# Side-chain choices for a minibinder against SecG

A binder at this site must cover aliphatic and aromatic side chains while accommodating the acidic and polar groups beside them, which are costly to take out of water without a partner. The target is the preprotein translocase subunit SecG from Pasteurellaceae, and the binder is a helical miniprotein of 94 residues.

Target sequence: MTETISVNHHTFQTLAIQSLRYCMGRRTFAVIDCVEFIREHWQDLTKHTKAIIIRDLDEALQSHEDDLRDNRGYCYLGDQCDYQKWKNLRKWINSQPSES

Starting binder sequence: SDEFEEFGEDKSDMSEEEMLKMLAEIRKIFAKQRKKLEKYKKKGISKKEGKKLVKKLKKIRKKLKKKVGGSQSLRRLILLKYISLLILVQKLVN

The two are predicted to dock like this:
């Protein structure tokens, strides 16, 4: 059934994590597309992949918020628009059914 | 010219204006394909139809990769959009 479709499950999980880490570490115009990818395919991600994404988001958001509190000239997640996109994704994740 | 590209680094000569134009083009092209696929969400598609769509998506990815050159951010965007649609095709195939 899937012989003509080249995406394997492992590659998909890895792409989600790599995209997240790439977009968070760079001021890329593709933040929106990364967020959309994670949201759209959230139900297809493993528990392990979800946990990594949540941890990475929590760490990055905290770093950005610490930068803001310390009145630094540069913040971890870039400008307020990008920060808000990541924060909204994290909030959206909280609204999703838990694994239990 | 020498290509000294490093993993994870964007080495594009592309201006911000050119990047925004390509970004919009990439989004538009893949959104059009997504709309076509979403029409089949309830009924699904045959294996033969799935093969045709994968072939078309591979062609689209190839053309766009040529246009964006060494821009890692745009190359990753194209990969994201491509894989997202492949997953949809896989789910639609009966």
């Amino acid at each position: 059934m899937t012989e003509t479709i080249s995406v394997n499950h492992h590659t998909f999980q890895t792409l989600a994590i790599q995209s997240l880490r790439y977009c968070m570490g760079r001021r890329t115009f593709a933040v929106i597309d990364c967020v959309e990818f994670i949201r759209e395919h959230w139900q297809d991600l493993t528990k392990h992949t979800k946990a990594i994404i949540i941890r990475d988001l929590d760490e990055a958001l905290q770093s950005h918020e610490d930068d803001l509190r310390d009145n630094r000239g540069y913040c971890y997640l870039g400008d307020q628009c990008d920060y808000q996109k990541w924060k909204n994704l994290r909030k959206w994740i909280n609204s999703q059914p838990s694994e239990s | 010219s020498d290509e000294f590209e490093e993993f994870g680094e964007d080495k594009s000569d592309m201006s911000e204006e050119e990047m925004l134009k390509m970004l919009a083009e990439i989004r538009k092209i893949f959104a059009k394909q997504r709309k076509k696929l979403e029409k089949y969400k309830k009924k699904g598609i045959s294996k033969k139809e799935g093969k045709k769509l994968v072939k078309k998506l591979k062609k689209i990815r190839k053309k766009l990769k040529k246009k964006v050159g060494g821009s890692q951010s745009l190359r990753r965007l194209i990969l994201l959009k491509y894989i997202s649609l492949l997953i949809l095709v896989q789910k639609l195939v009966n």

All structures and outcomes here are computed rather than measured, so real binding may differ. Each mutant carries one binder mutation and is compared with the incumbent, the best design so far, from which it is made.

1. What does leucine 80 to valine do to the strength of the complex? Prediction: it weakens it. From the binder's third helix, Leu80 rests against target Leu15, Ser19 and Phe37, whereas valine reaches only Phe37. Binder Ser73 gains a hydrogen bond to target Tyr22, but this apparently cannot make up for the lost packing. The starting design remains the incumbent.

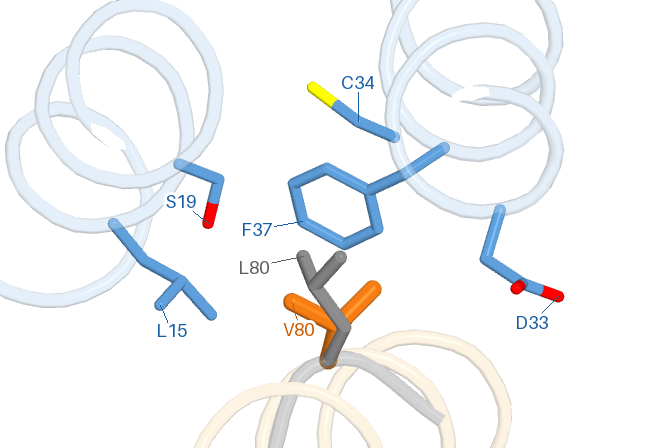
Leucine 80 to valine, with the old side chain in gray, the new one in orange, and target residues including Leu15, Ser19 and Phe37 in blue. Throughout, dashed lines are the polar contacts of just the one model drawn; the text goes by what most predictions agree on, which may be fewer bonds.

2. Does the arginine 34 to threonine mutant retain less affinity than the incumbent? Prediction: yes, far less. Arg34, on the binder's first helix, forms a salt bridge with target Glu40. Threonine is short and uncharged and makes no lasting contact with the target, so the missing charge pair is the likely cost.

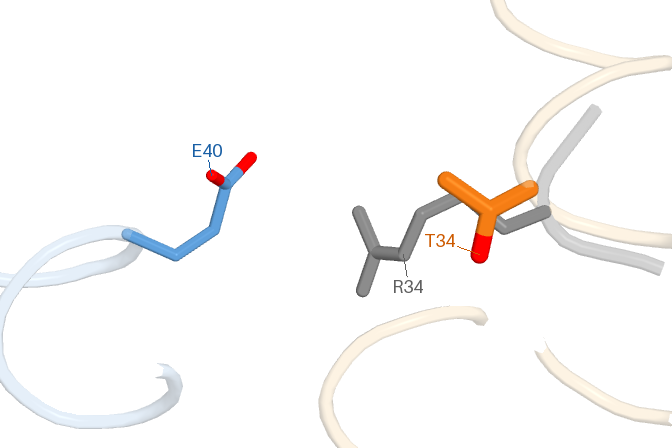
Arginine 34 to threonine, shown with target Glu40.

3. In which direction does leucine 77 to phenylalanine shift affinity? Prediction: downward; affinity likely drops. At this third-helix position, both side chains lie against target Asp33, so the contacts do not explain the result. The larger, rigid ring may fit less comfortably there.

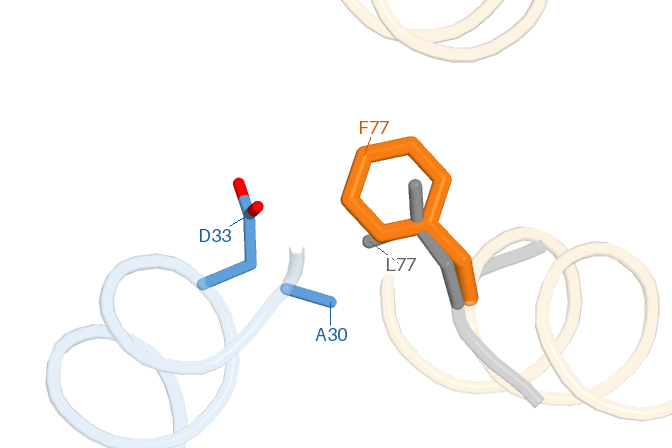
Leucine 77 to phenylalanine, shown with target Ala30 and Asp33.

4. Is the serine 84 to histidine mutant likely to gain or lose affinity? Prediction: likely to lose a great deal. Ser84, on the binder's third helix, nestles against target Phe37 and His41 and hydrogen-bonds to Glu40 and His41. The mutant cannot be placed reliably on the target, so its contacts are unknown. One plausible reading is that an imidazole ring is too big for the space serine occupies.

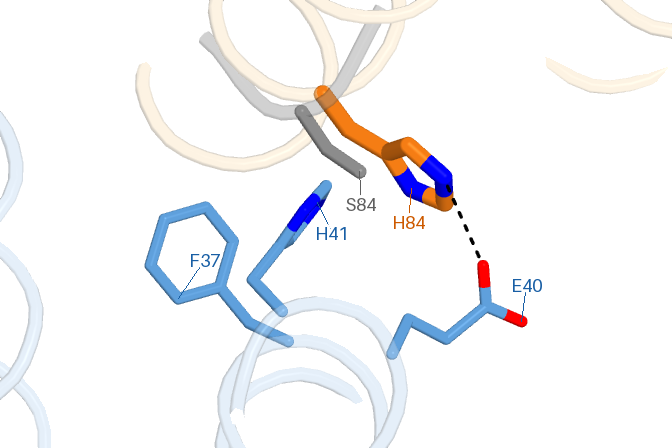
Serine 84 to histidine, shown with target Phe37, Glu40 and His41.

5. What does isoleucine 87 to asparagine do to the strength of the complex? Prediction: nothing notable. Ile87, on the binder's third helix, touches target Phe12 and His41. Asparagine gives up Phe12, stays against His41, and hydrogen-bonds to His41 and Asp44. Elsewhere some packing is lost and some gained, with binder Ile83 picking up target Phe12. The exchanges seem to balance, and the incumbent keeps isoleucine.

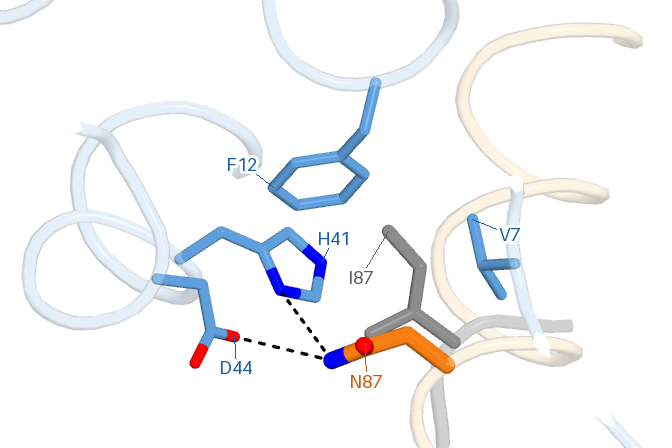
Isoleucine 87 to asparagine, shown with target Val7, Phe12, His41 and Asp44.

6. Does the arginine 34 to leucine mutant retain less affinity than the incumbent? Prediction: yes, it retains less. Like threonine, leucine forfeits the salt bridge to target Glu40 and finds no stable contact in its place. A hydrocarbon side chain has little to offer a carboxylate, though the contacts do not say why this drop is smaller than threonine's.

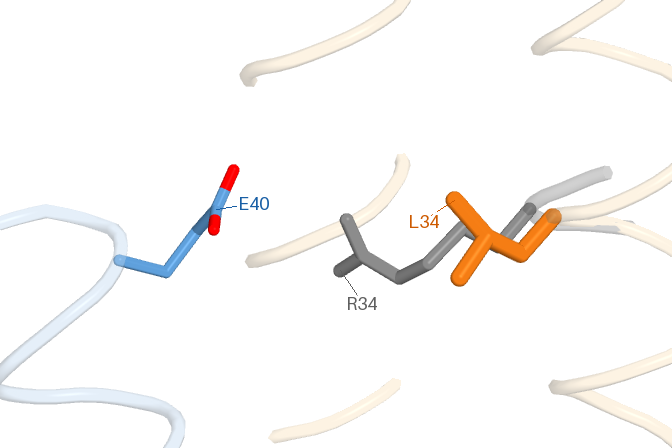
Arginine 34 to leucine, shown with target Glu40.

7. In which direction does isoleucine 83 to valine shift affinity? Prediction: neither; affinity is likely unchanged. Ile83, on the binder's third helix, sits against target Leu15 and Phe37. Valine keeps both and also touches target Val7, which suggests that a slightly smaller nonpolar group can do the same job. The mutation is not carried forward.

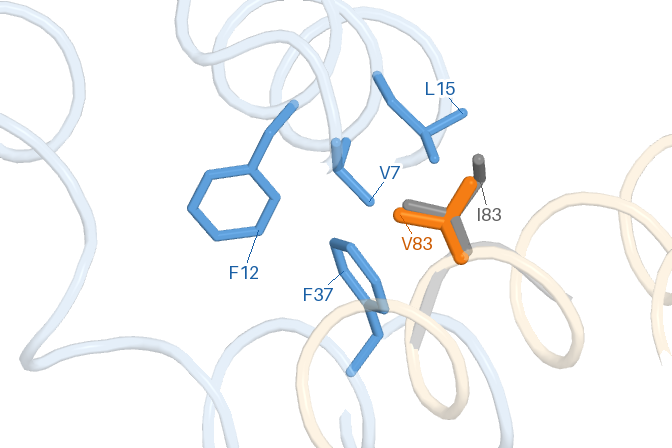
Isoleucine 83 to valine, shown with target Val7, Phe12, Leu15 and Phe37.

8. Is the lysine 47 to leucine mutant likely to gain or lose affinity? Prediction: likely to gain. Lys47, on the binder's second helix, lies along target Glu3 and forms a salt bridge with it. Leucine instead settles against Thr4 and Ile5 in the same loop near the target's N terminus. Covering nonpolar surface there is probably worth more than the charge pair. This mutant becomes the incumbent.

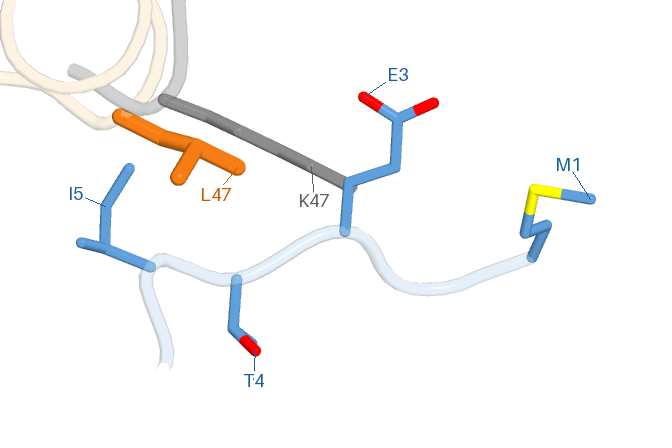
Lysine 47 to leucine, shown with target Met1, Glu3, Thr4 and Ile5.

9. What does arginine 34 to proline do to the strength of the complex? Prediction: it weakens it. The salt bridge to target Glu40 disappears again, and proline has no persistent partner on the target. Binder Gln90 also trades its contact with target Ile5 for a hydrogen bond to the Val7 backbone. Proline may strain the helix, but loss of charge is what it shares with threonine and leucine.

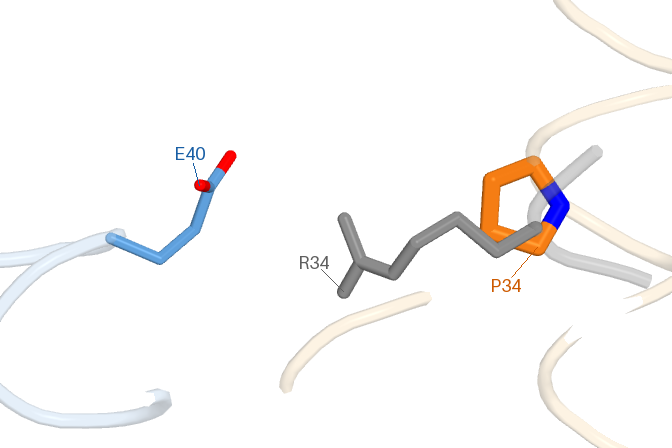
Arginine 34 to proline, shown with target Glu40.

10. Does the arginine 34 to lysine mutant retain less affinity than the incumbent? Prediction: no, it retains about the same. Lysine preserves the salt bridge with target Glu40. Set beside the uncharged replacements, this suggests that the position needs a positive charge on a long side chain, and that either basic residue can supply it. Arginine stays.

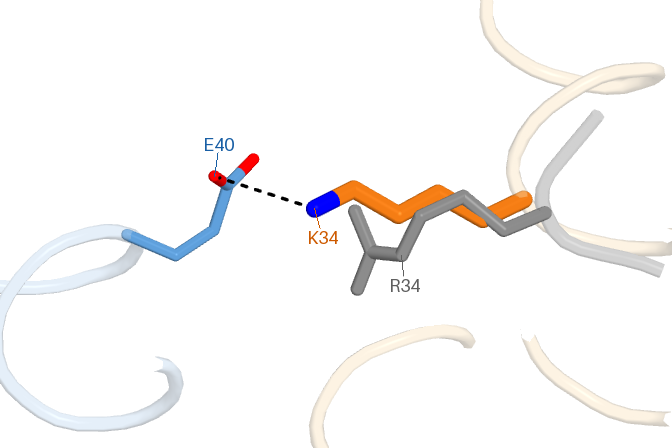
Arginine 34 to lysine, shown with target Glu40.

11. In which direction does serine 73 to lysine shift affinity? Prediction: downward; affinity likely falls. Early in the binder's third helix, either residue touches target Tyr22, and in the mutant binder Phe4 and Phe7 even gain contacts. These do not account for the drop. Repulsion from the target's nearby Arg27 is one possibility.

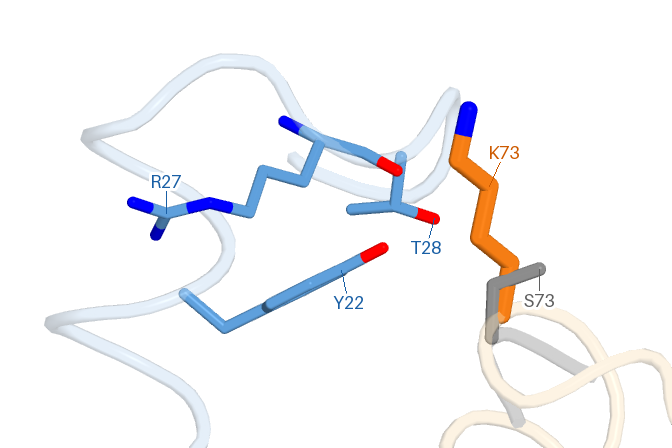
Serine 73 to lysine, shown with target Tyr22, Arg27 and Thr28.

12. Is the glycine 50 to valine mutant likely to gain or lose affinity? Prediction: likely neither; affinity probably holds. Gly50, on the binder's second helix, only grazes target Ile5, and valine makes no consistent target contact. Binder Leu47 loses target Ile5 while binder Leu88 gains target His41. The added bulk seems to bring no net benefit, and glycine stays.

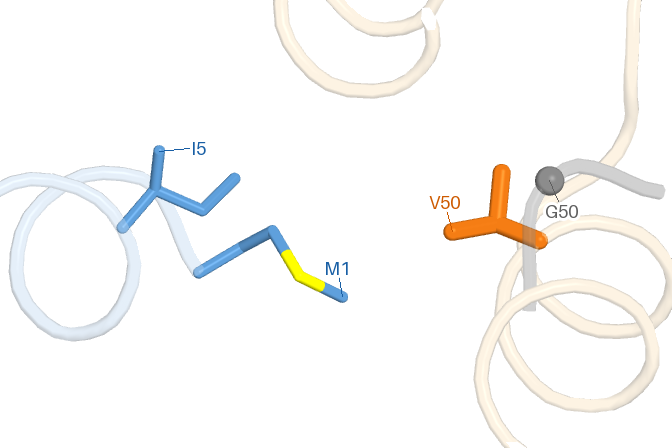
Glycine 50 to valine, shown with target Met1 and Ile5.

13. What does lysine 81 to arginine do to the strength of the complex? Prediction: it weakens it. From the binder's third helix, both residues lean on target Asp33 and form salt bridges with Asp33 and Glu36, so the contacts leave the loss unexplained. Exchanging one basic residue for the other is tolerated at binder position 34, but that tolerance does not transfer here.

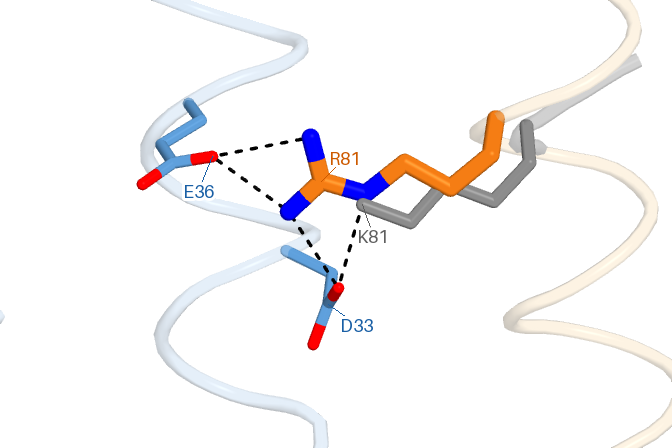
Lysine 81 to arginine, shown with target Asp33 and Glu36.

14. Does the serine 84 to threonine mutant retain less affinity than the incumbent? Prediction: yes, it retains less. Threonine keeps serine's hydrogen bond and packing with target His41 but loses touch with Phe37, and binder Ser73 comes away from target Tyr22. Since the hydroxyl is still present, the extra methyl group probably disturbs a close fit.

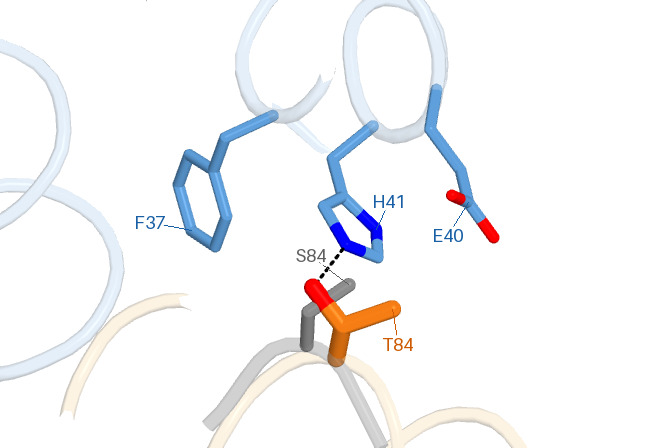
Serine 84 to threonine, shown with target Phe37, Glu40 and His41.

15. In which direction does isoleucine 83 to tyrosine shift affinity? Prediction: upward; affinity likely rises. Isoleucine meets target Leu15 and Phe37, whereas tyrosine leaves Phe37 and spreads across Val7, Thr11, Phe12 and Leu15. Binder Phe4, Gln90 and Val93 also gain contacts with target Thr14, Val7 and Ile5, respectively. The broad ring appears to fill the space between the target's loop and helix better than isoleucine or valine. This mutant, with Leu47 and Tyr83, becomes the incumbent.

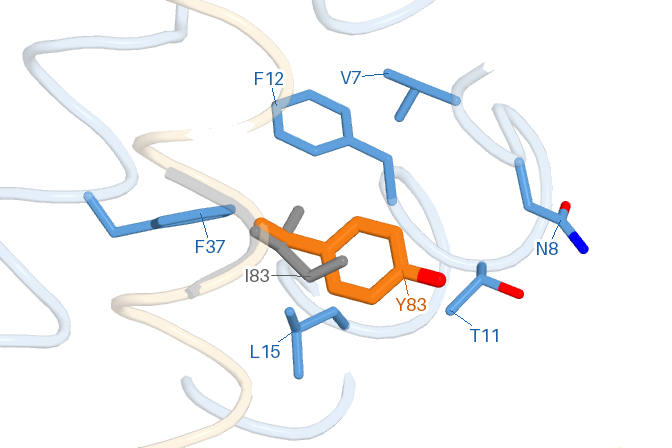
Isoleucine 83 to tyrosine, shown with target residues including Val7, Thr11, Phe12, Leu15 and Phe37.

16. Is the glutamine 90 to lysine mutant likely to gain or lose affinity? Prediction: likely to lose. Late in the binder's third helix, Gln90 lies against target Ile5 and Val7 and hydrogen-bonds to the Ile5 backbone. Lysine keeps the packing without that bond, and binder Phe4 loses target Thr11. The neutral amide seems the better match for the loop's main chain.

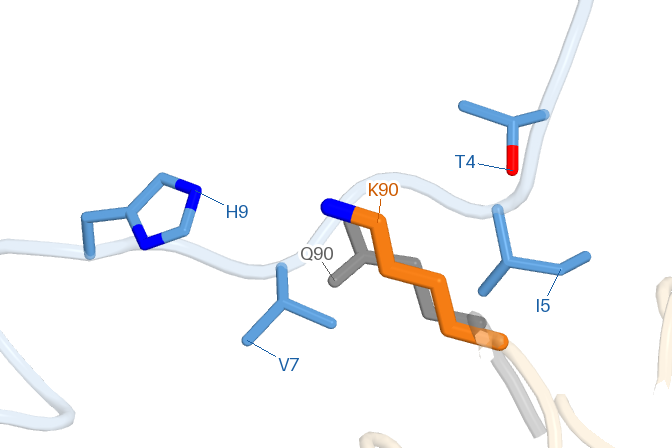
Glutamine 90 to lysine, shown with target Thr4, Ile5, Val7 and His9.

17. What does arginine 76 to methionine do to the strength of the complex? Prediction: it strengthens it. Arg76, on the binder's third helix, touches only target Tyr22, while methionine fits against Ser19, Tyr22 and Cys23. Binder Phe7 and Gln72 also close in on Tyr22, although binder Lys81 loses its packing against target Asp33. A flexible, uncharged side chain is probably easier to bury on this neutral patch. This mutant becomes the incumbent.

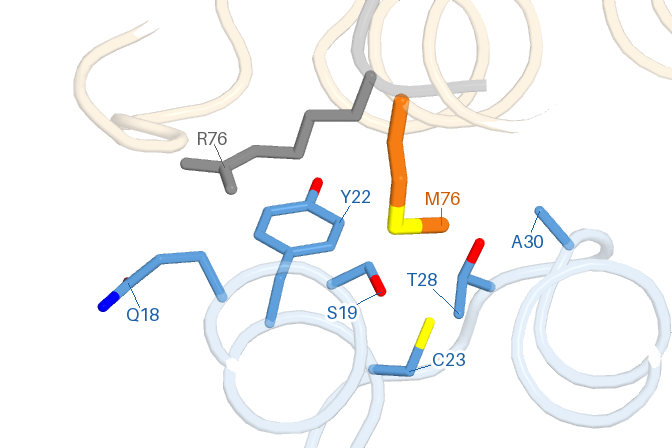
Arginine 76 to methionine, shown with target residues including Ser19, Tyr22 and Cys23.

18. Does the serine 84 to asparagine mutant retain less affinity than the incumbent? Prediction: yes, it retains less. Asparagine still touches target Phe37 and hydrogen-bonds to His41, but it loses serine's bond to Glu40 and its close packing with His41. Together with histidine and threonine, it points to a site with room for only a very small side chain. Serine stays.

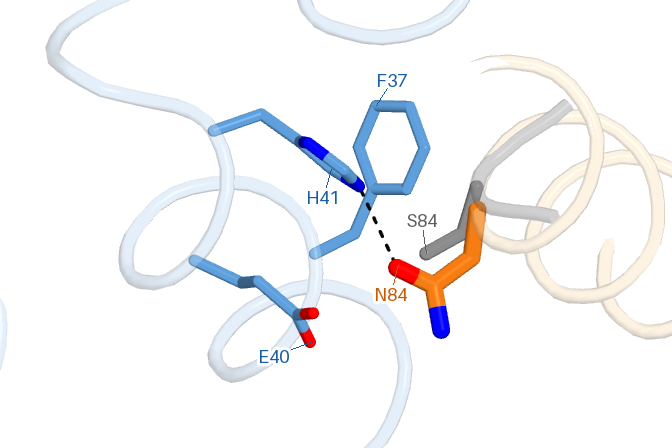
Serine 84 to asparagine, shown with target Phe37, Glu40 and His41.

The best design overall is mutant 17, which combines lysine 47 to leucine, isoleucine 83 to tyrosine and arginine 76 to methionine. It is predicted to bind far better than the starting design, and its interface is modelled with confidence.

Final binder sequence: SDEFEEFGEDKSDMSEEEMLKMLAEIRKIFAKQRKKLEKYKKKGISLKEGKKLVKKLKKIRKKLKKKVGGSQSLRMLILLKYYSLLILVQKLVN

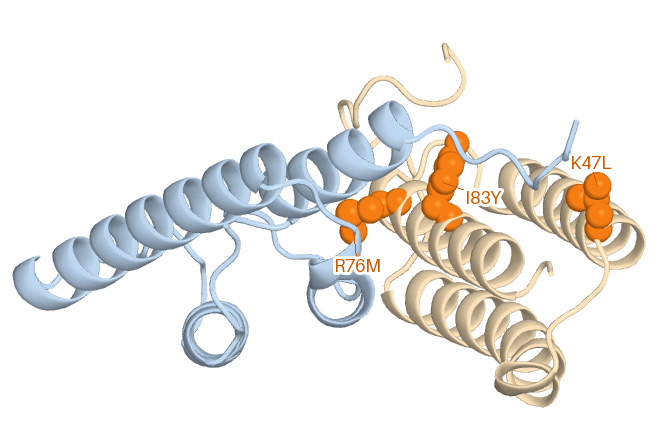
The whole final complex, with the target in pale blue, the binder in pale orange, and the side chains that differ from the start as orange spheres.

For this target, the predictions favor a largely nonpolar core along the binder's third helix. They prefer flexible methionine at 76 against target Ser19, Tyr22 and Cys23, leucine at 80 spanning target Leu15 and Phe37, and a broad tyrosine ring at 83 reaching target Val7 and Phe12. On the second helix, leucine at 47 is preferred to lysine against the target's N-terminal loop. Binder Met19, Leu20 and Leu23 cover target Phe29 in the model, though no mutant tests them.

Around that core, the predictions favor closely matched polar groups on the binder: arginine or lysine at 34 for target Glu40, lysine at 81 for target Asp33, a small serine at 84 for target Glu40 and His41, and glutamine at 90 for the backbone of target Ile5. Binder positions 50 and 87 tolerate the replacements tried. The changes they disfavor are removing the charge at 34, shortening 80, enlarging 77 or 84, using arginine at 81, and placing lysine at 73 or 90.